Antibody Fv recognition of a bacterial RelE/ParE family toxin

Target, a type II toxin-antitoxin system RelE/ParE family toxin: MSHRVYIRPEAEQDIEDAAAWYTQQRPGLGQAFLDEVVKSFEQIAEEPRLYPIVHRDTRRALINRFPFGVFYRIEPDFIVIVAVMHGSRDPQRWKQRT

Starting Fv, numbered sequentially along each chain: VH: QVQLVQSGAEVKKPGSSVKVSCKASGGSIRDFFISWVRQAPGQGLEWMGWIFLLVGDINYAQKFQGRVIITADESSNTAYMELNSLKSEDTAVYYCAKADIYTDDDGLLLILQAFDIWGQGTMVTVSS VL: DIVLTQTPLSLPVSLGDQASISCRSSQSLDENPFSNTLHWYLQKPGQSPKLLIYKVSKRASGVPDRFSGSGSGTDFTLKISRVEAEDLGVYFCSQVGSGYTITFGAGTKLELK

Predicted complex (target, then binder):
């Protein structure tokens, strides 16, 4: 039932950049963001087909309390995190990774 | 137990290419990261890139982008590193190494680990 | 790009000495939950590197308890409580950084006085 989650290099960079930005805004905010990202990965692993397809086979789950989406696809044995992006970013930035 | 066995030493001329092989046994090359690391004589370790066949991802160190090609053949359980446009500065021992895939404490995340098994190394000498 | 600076580059010892090797990163490693991993390798003369310590402080299989790793942020240390002849060689620290890129320190040669 639960899938394992692989974070692609570009998605790992997305997460690191966002967390660093939040840390610069307020101490502890970057960690709060990272905690919510991990919770989103847990939710996706538990119910990978719950969240809507937004482009081809790529689905989007929204991160709680932060204006970011987790973009992922389902493989037979695992989940691939393709992007983690702010909702205001140009959709082409994650679509070109699909 | 996983083992990595590399192809033999090579002597090359400047401007040519070399392709080093890394054959795995005791496990499928699909199931772990294979990384290439080189060491010039008397020098330290320099990461070149890795391949992760399970997902189909490849990552190259910036210094080698455009000159290195890392591939793998699942049917022969062998990874390859090809370095093009060789120069004398490329004289080095070339290692392949596997990084474990492990989950975090909850079994959720596939996380790149340290390089726990290394090949024996392949000396590549570039001389005119 | 993260740079790892090892000190000293050469560490002459007598057998039985305590040894300490430093690795300093150009950026804090605390803020990367998916690649916040600093590792130590030992390369004996004529051999491939071997994993010694992973994830800062965890000993690899078969590594004696005289080896310990510690540190956080930018500063990391490998300690050997009583140096034995088999411990001689070059020690490298390594980290997995952004986008799963890998860097190594320049190495510390542990050698007899």
């Amino acid at each position: 039932m639960s899938h394992r989650v692989y974070i692609r290099p570009e998605a790992e960079q997305d997460i690191e950049d966002a967390a660093a930005w939040y840390t610069q805004q307020r101490p502890g905010l970057g960690q709060a963001f990272l905690d919510e990202v991990v919770k989103s990965f847990e939710q996706i692993a538990e119910e990978p087909r719950l969240y809507p397809i937004v482009h081809r086979d790529t689905r989007r789950a929204l991160i709680n309390r932060f204006p970011f989406g987790v973009f992922y696809r389902i493989e037979p044995d695992f989940i691939v995190i393709v992007a983690v992006m702010h909702g205001s970013r140009d959709p082409q930035r994650w679509k070109q990774r699909t | 137990q996983v083992q990595l066995v590399q192809s033999g030493a090579e002597v090359k001329k400047p401007g040519s290419s070399v392709k080093v092989s890394c054959k795995a046994s005791g496990g499928s090359i699909r199931d772990f990261f294979i990384s290439w690391v080189r060491q010039a004589p008397g020098q330290g370790l320099e990461w070149m890139g890795w391949i992760f066949l399970l997902v189909g991802d490849i990552n190259y160190a910036q210094k080698f982008q455009g000159r290195v090609i890392i591939t793998a053949d699942e049917s022969s359980n062998t990874a390859y590193m090809e370095l093009n446009s060789l120069k004398s500065e490329d004289t080095a021992v070339y290692y392949c190494a596997k990084a474990d895939i492990y989950t975090d404490d909850d079994g959720l995340l596939l996380i790149l680990q340290a390089f726990d098994i290394w090949g024996q190394g392949t000396m590549v000498t570039v001389s005119s | 790009d993260i740079v790892l600076t090892q000190t000293p580059l050469s560490l002459p010892v007598s057998l039985g000495d305590q040894a300490s090797i430093s690795c300093r990163s150009s950026q804090s490693l605390d803020e990367n939950p998916f690649s916040n991993t600093l590792h130590w390798y030992l390369q004996k003369p004529g051999q491939s590197p071997k994993l010694l310590i992973y994830k800062v402080s965890k000993r690899a299989s078969g590594v004696p308890d005289r080896f310990s790793g510690s540190g956080s942020g930018t500063d990391f240390t490998l300690k050997i409580s009583r140096v034995e002849a088999e411990d001689l060689g070059v020690y490298f620290c390594s980290q997995v950084g952004s986008g799963y890129t890998i860097t190594f320190g320049a190495g510390t040669k542990l050698e007899l006085k």

All structures and binding effects described here are predictions from computer models of the interface, not measurements.

1. The substitutions heavy L110→F + light S98→D decrease the binder's predicted affinity for the target. In CDR-H3, heavy F110 keeps the leucine's contacts with target R4, V5 and Y6 and adds F78. In CDR-L3, light D98 gives up the serine's hydrogen bonds to target Q13 and E16 and places a negative charge near E12 and E16, where repulsion is plausible. The starting Fv remains the parent sequence.

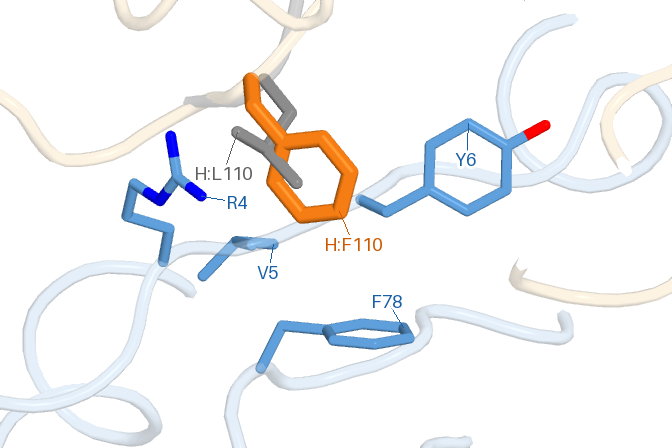
Heavy L110→F beside target R4, V5, Y6 and F78, with the old side chain gray, the new one orange and target residues blue. The close-ups each come from a single predicted structure, whose polar contacts are dashed; a bond that most other predictions lack is treated as absent in the text.

2. Light G99→W likely makes a looser binder than the parent sequence. The CDR-L3 backbone still bonds to target E12, and the indole adds contacts with P9, E10 and Q13. It also hydrogen-bonds to Q13, while light S98 ceases to. The added contact brings no benefit, perhaps because a rigid aromatic group suits this largely polar patch poorly.

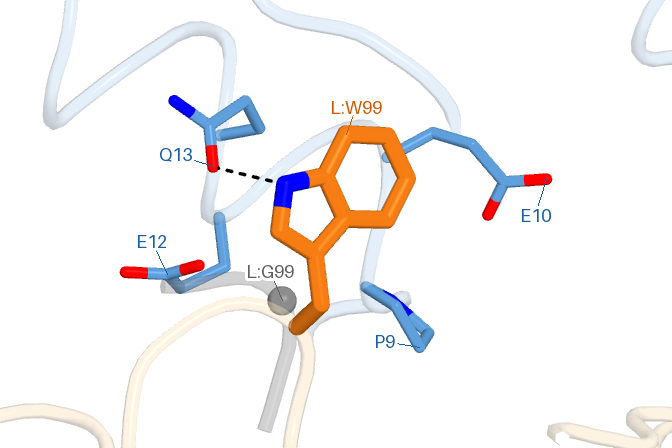
Light G99→W with target P9, E10, E12 and Q13.

3. Carrying heavy W50→F + light F34→Y, the binder is predicted to bind less well than the parent sequence. The smaller ring at heavy 50, in CDR-H2, no longer reaches target P9. Light F34, in CDR-L1, lies among the nonpolar target residues I7, I15, V38 and F41; tyrosine keeps only I7 and meets E12, which loses its hydrogen bond to light N32. Either loss of hydrophobic contact could be responsible.

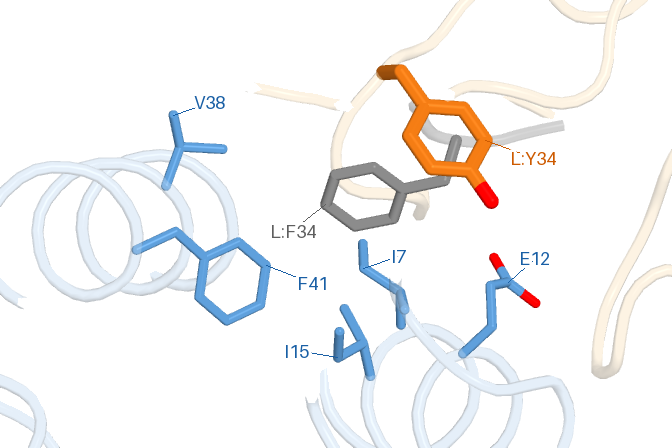
Light F34→Y with target I7, E12, I15, V38 and F41.

4. Heavy D57→Y + light P33→W sharply decreases the computed affinity. Heavy D57, in CDR-H2, forms a hydrogen bond to target Y6 and a salt bridge to R8, whereas tyrosine only grazes them. Light W33 extends from the proline's contact with target L34 to I7, I15, V38 and F41, but light F34 loses the last two. The tryptophan thus seems partly to displace existing packing.

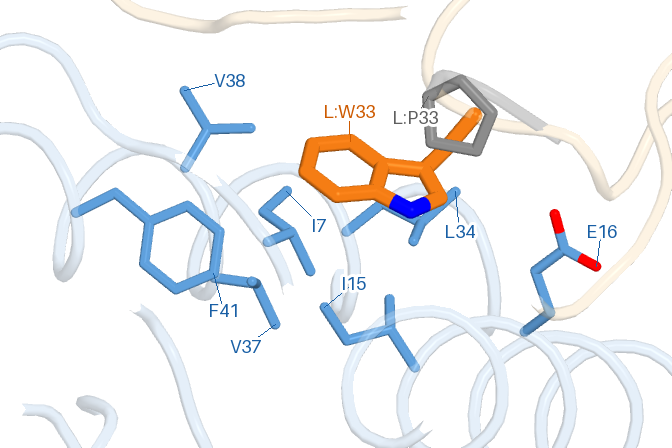
Light P33→W with target I7, I15, E16, L34, V37, V38 and F41.

5. Light S98→P likely leaves the binder neither tighter nor looser than the parent sequence. Proline cannot make the serine's hydrogen bonds to target Q13 and E16, but it rests against E16, as light N32 now does too. Those bonds appear replaceable, which suggests that the aspartate's charge matters more in variant 1 than their loss. Serine is retained.

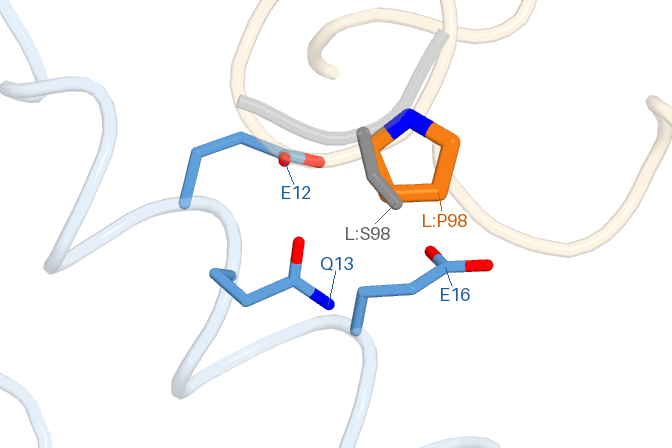
Light S98→P with target E12, Q13 and E16.

6. With heavy T103→Y + light G99→F, modelled binding is impaired. Heavy Y103, in CDR-H3, contacts target R4 just as threonine does. Light F99 keeps the backbone bond to target E12 and covers P9, E10 and Q13, while light S98 again loses its bond to Q13. The resemblance to variant 2 suggests a poor site for aromatic rings, though the heavy substitution may contribute.

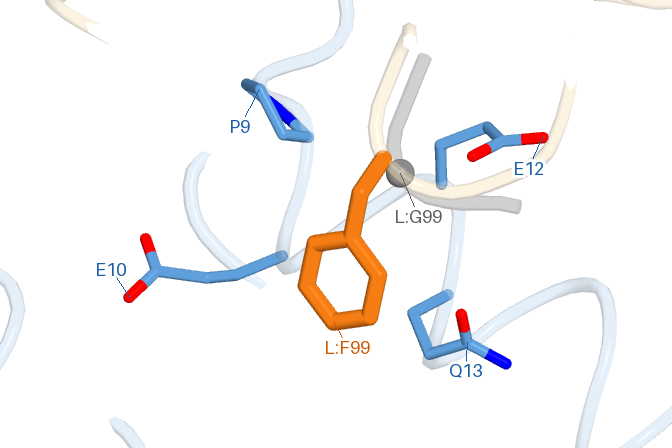
Light G99→F with target P9, E10, E12 and Q13.

7. Heavy F52→M + heavy L110→V does not appreciably alter the predicted affinity. Heavy M52, in CDR-H2, takes over the phenylalanine's contact with target Y6. Heavy V110 keeps the backbone hydrogen bond to target V5 and trades contact with R4 for F78, while light F34 slips away from F41. Both replacements are hydrophobic, which may be why the pair is tolerated. Neither is adopted.

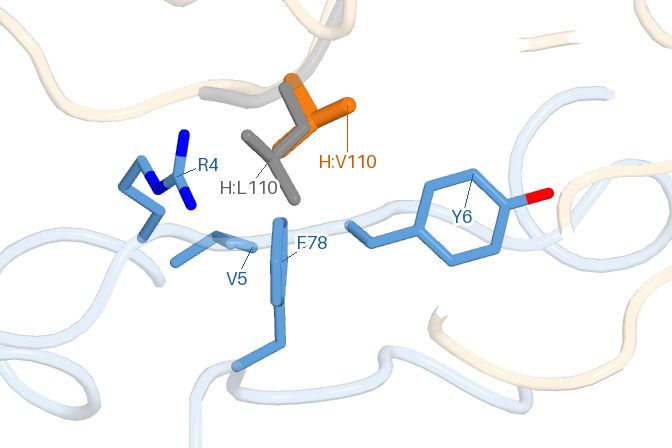
Heavy L110→V with target R4, V5, Y6 and F78.

8. Heavy L110→F alone likely binds about as tightly as the parent sequence. The ring preserves the leucine's contacts and the backbone bond to target V5, and reaching F78 brings no evident gain, so leucine stays. Because this substitution is neutral by itself, the loss in variant 1 points to light S98→D.

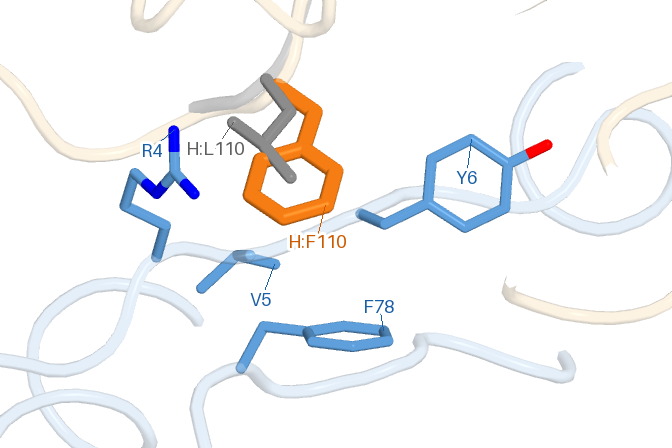
Heavy L110→F with target R4, V5, Y6 and F78.

9. Carrying heavy L110→N + light F34→Y, the binder is severely impaired in predicted binding. Heavy N110 loses the backbone bond and the packing along target R4, V5 and Y6, keeping only a faint contact with V5. Light Y34 retains target I7, I15 and V38 but loses F41. Both substitutions bring polar groups to hydrophobic contacts, a probable cost that cannot be apportioned between them.

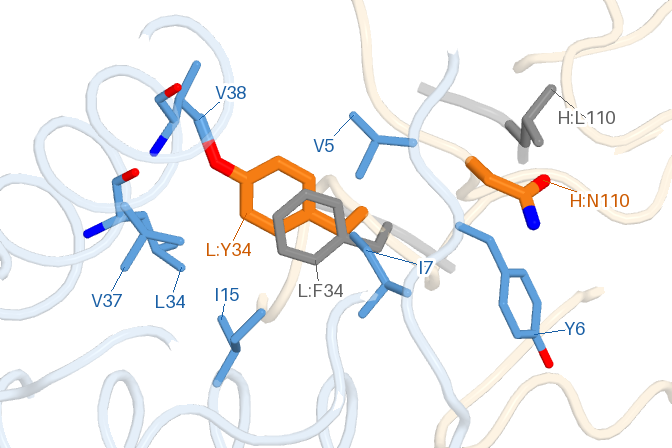
Light F34→Y and heavy L110→N with target V5, Y6, I7, I15, L34, V37 and V38.

10. The single substitution heavy D57→L greatly decreases the predicted affinity. Leucine resembles aspartate in shape but can form neither the salt bridge to target R8 nor the hydrogen bond to Y6. The variant has no reliably modelled binding position, so its contacts cannot be described. Together with variant 4, this suggests that the carboxylate anchors the interface.

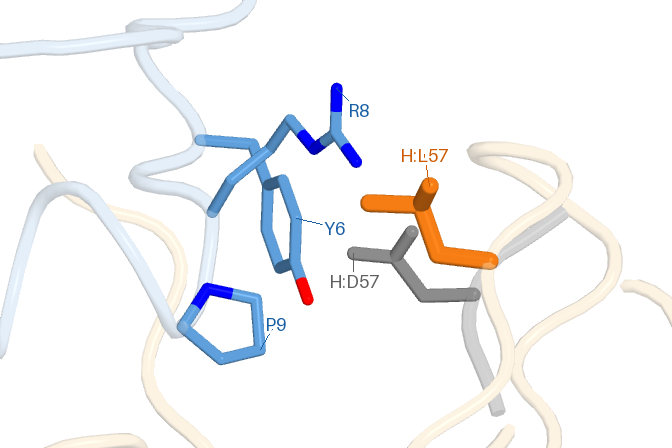
Heavy D57→L with target Y6, R8 and P9.

11. Light F34→H + light S35→G likely loosens binding relative to the parent sequence. Histidine leaves the hydrophobic patch of target I7, I15, V38 and F41 and hydrogen-bonds to E12, while light G35 and N32 lack the parent's bonds to that glutamate. The new bond apparently does not repay the losses across CDR-L1.

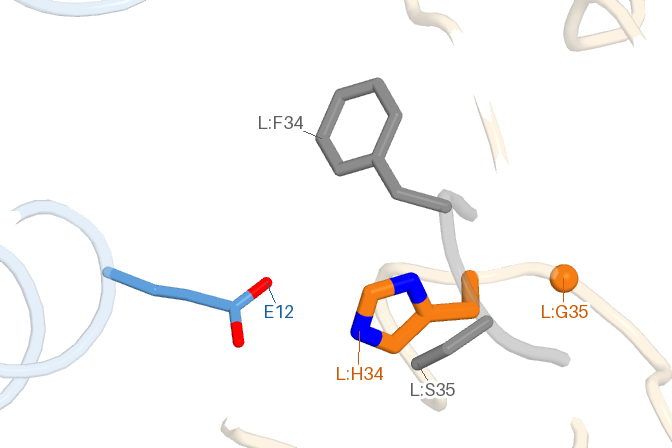
Light F34→H and light S35→G with target E12, the old binder laid onto the new pose.

12. With heavy L108→G + light G99→K, computed binding is essentially unchanged. Heavy L108, in CDR-H3, contacts target V5, F41 and E42, whereas glycine only brushes H3, and both heavy 108 and 110 lose their backbone bonds to V5. Light K99 keeps its backbone bond to target E12 and lies along P9 and Q13. The lysine, or new contacts from heavy F33, F52 and I101 to target Y6 and F78, may offset the losses. The parent sequence is kept.

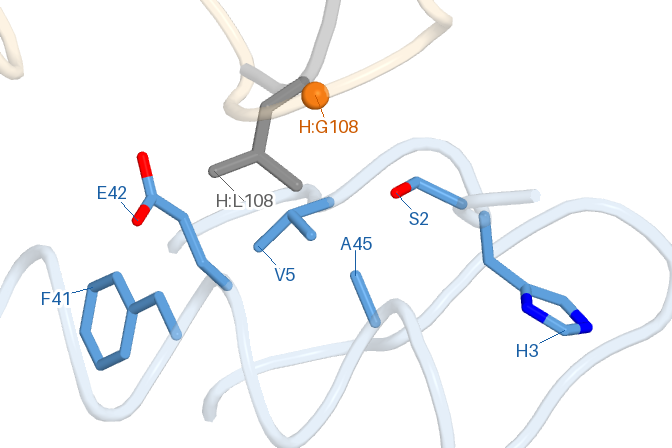
Heavy L108→G with target S2, H3, V5, F41, E42 and A45.

13. Light G99→R increases the binder's predicted affinity. Arginine keeps the glycine's backbone bond to target E12 and adds contacts with P9 and Q13. Light S98 loses its bond to Q13, as it does with the aromatic replacements, so that loss does not account for the differing outcomes. A flexible, positive side chain probably complements the nearby target E10, E12 and E16, although no salt bridge appears. This variant becomes the parent sequence.

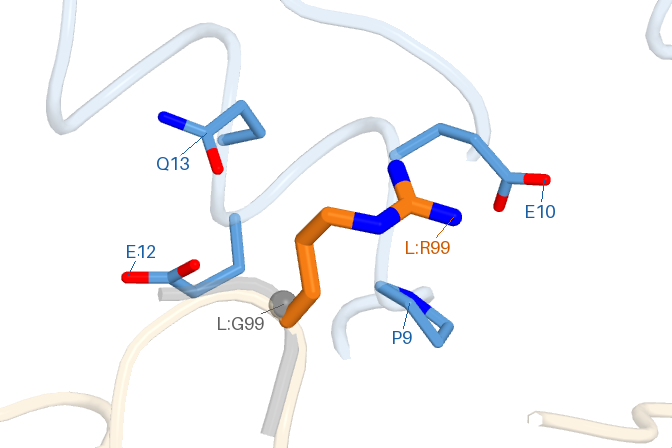
Light G99→R with target P9, E10, E12 and Q13.

14. Heavy L54→R + heavy I101→L likely makes a tighter binder than the new parent sequence. In CDR-H2, heavy R54 preserves the leucine's contact with target F78 and adds a salt bridge to D77. In CDR-H3, heavy L101 reaches target Y6, where isoleucine has no consistent target contact. Either gain may outweigh the packing lost between heavy L108 and target V5 and between light Y100 and target E12. Both substitutions join light R99 in the parent sequence.

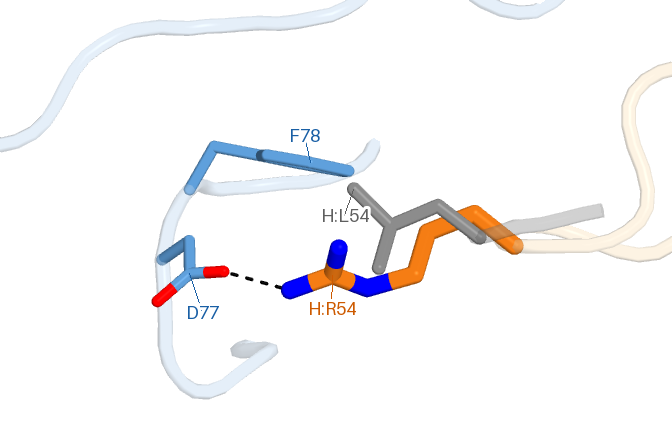
Heavy L54→R with target D77 and F78.

15. Carrying heavy T103→E + heavy L109→F, the binder is predicted to bind more weakly than the parent sequence. Heavy E103 replaces the threonine's hydrogen bond to target R4 with a salt bridge, and heavy F109 extends from target V5 to I7 and F41. Light R99 gains a salt bridge to target E16, while heavy L110 loses contact with Y6. These mostly favorable-looking changes do not explain the decline.

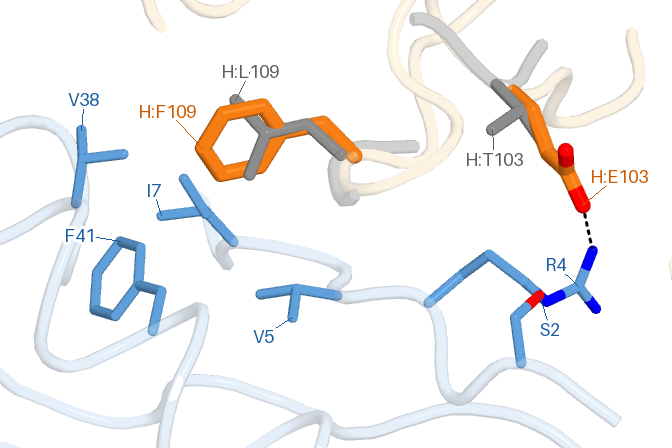
Heavy L109→F and heavy T103→E with target S2, R4, V5, I7, V38 and F41.

16. Heavy V55→I + heavy G56→D leaves the modelled affinity about where it is. In CDR-H2, heavy I55 keeps the valine's contacts with target Y6, F78 and V80 and exchanges R8 for E75, while heavy F52 shifts from target Y6 to F78. Neither glycine nor aspartate at heavy 56 engages the target consistently. Packing seems merely redistributed, and the parent sequence stands.

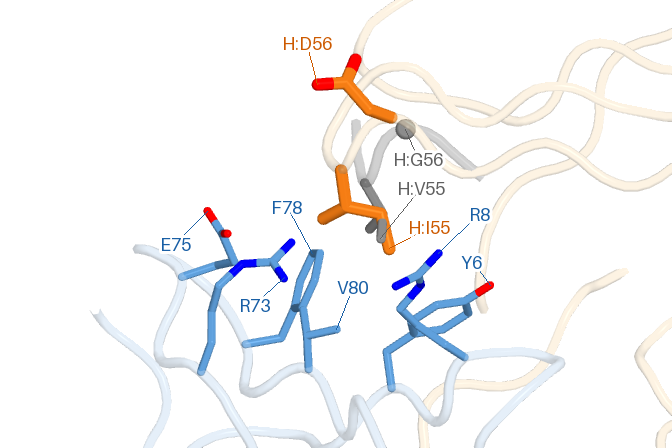
Heavy V55→I and heavy G56→D with target Y6, R8, R73, E75, F78 and V80.

17. Heavy L108→N likely gives a looser binder than the parent sequence. Asparagine keeps the backbone bond to target V5 and hydrogen-bonds to S2, but gives up the leucine's packing against F41 and E42. Heavy T103 also loses its hydrogen bond to target R4, and heavy D106 approaches the like charge of target E42. The lost packing may contribute, though variant 12 tolerates glycine here in the company of another substitution.

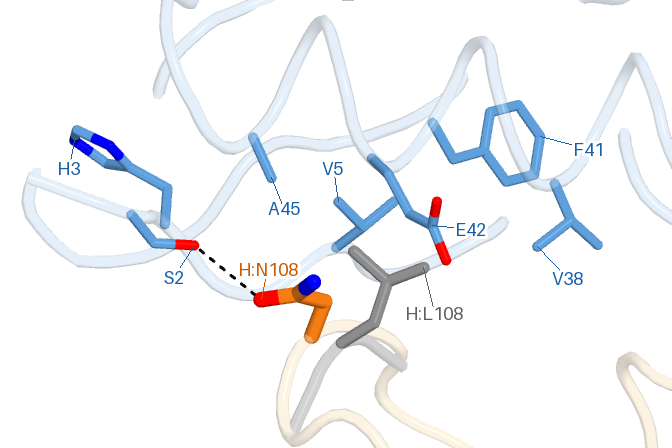
Heavy L108→N with target S2, H3, V5, V38, F41, E42 and A45.

The best design overall is variant 14, which carries heavy L54→R + heavy I101→L + light G99→R. Its interface is modelled with confidence, and it is predicted to bind far better than the starting Fv.

Final Fv: VH: QVQLVQSGAEVKKPGSSVKVSCKASGGSIRDFFISWVRQAPGQGLEWMGWIFLRVGDINYAQKFQGRVIITADESSNTAYMELNSLKSEDTAVYYCAKADLYTDDDGLLLILQAFDIWGQGTMVTVSS VL: DIVLTQTPLSLPVSLGDQASISCRSSQSLDENPFSNTLHWYLQKPGQSPKLLIYKVSKRASGVPDRFSGSGSGTDFTLKISRVEAEDLGVYFCSQVGSRYTITFGAGTKLELK

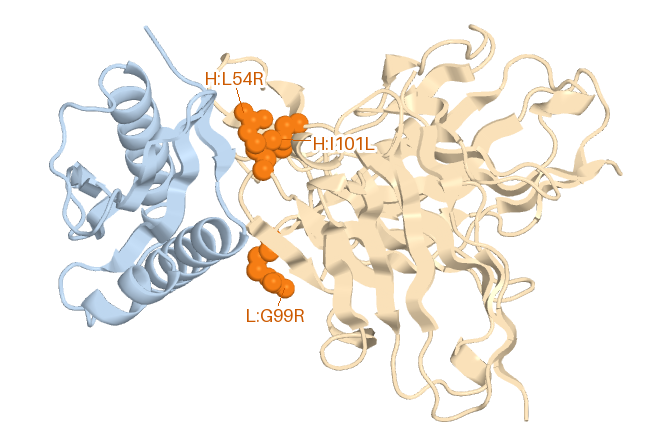
The whole final complex, with the target pale blue, the binder pale orange and side chains that differ from the start as orange spheres.

The predictions favor a binder that grips the target segment from R4 to P9 and complements the charges around it. Heavy L108 and L110 pair their backbones with target V5, heavy F33, F52, V55 and L101 gather around Y6, and heavy W50 and light Y100 meet P9. Heavy 110 accepts hydrophobic side chains of several sizes, heavy 108 does better with leucine than asparagine, and light 34 is best left as phenylalanine against target I7 and I15. Among the charges, the predictions favor aspartate at heavy 57 for target R8 and Y6, arginine at light 99 beside the acidic helix, and arginine at heavy 54 for target D77, the last supported only together with leucine at heavy 101.

They disfavor removing the heavy 57 carboxylate, an acid at light 98 and aromatic rings at light 99. Variants with more polar residues at light 34 or heavy 110 also fare worse, though always alongside another substitution. Extra contact alone is a poor guide, since larger side chains often touch more of this target without improving predicted binding.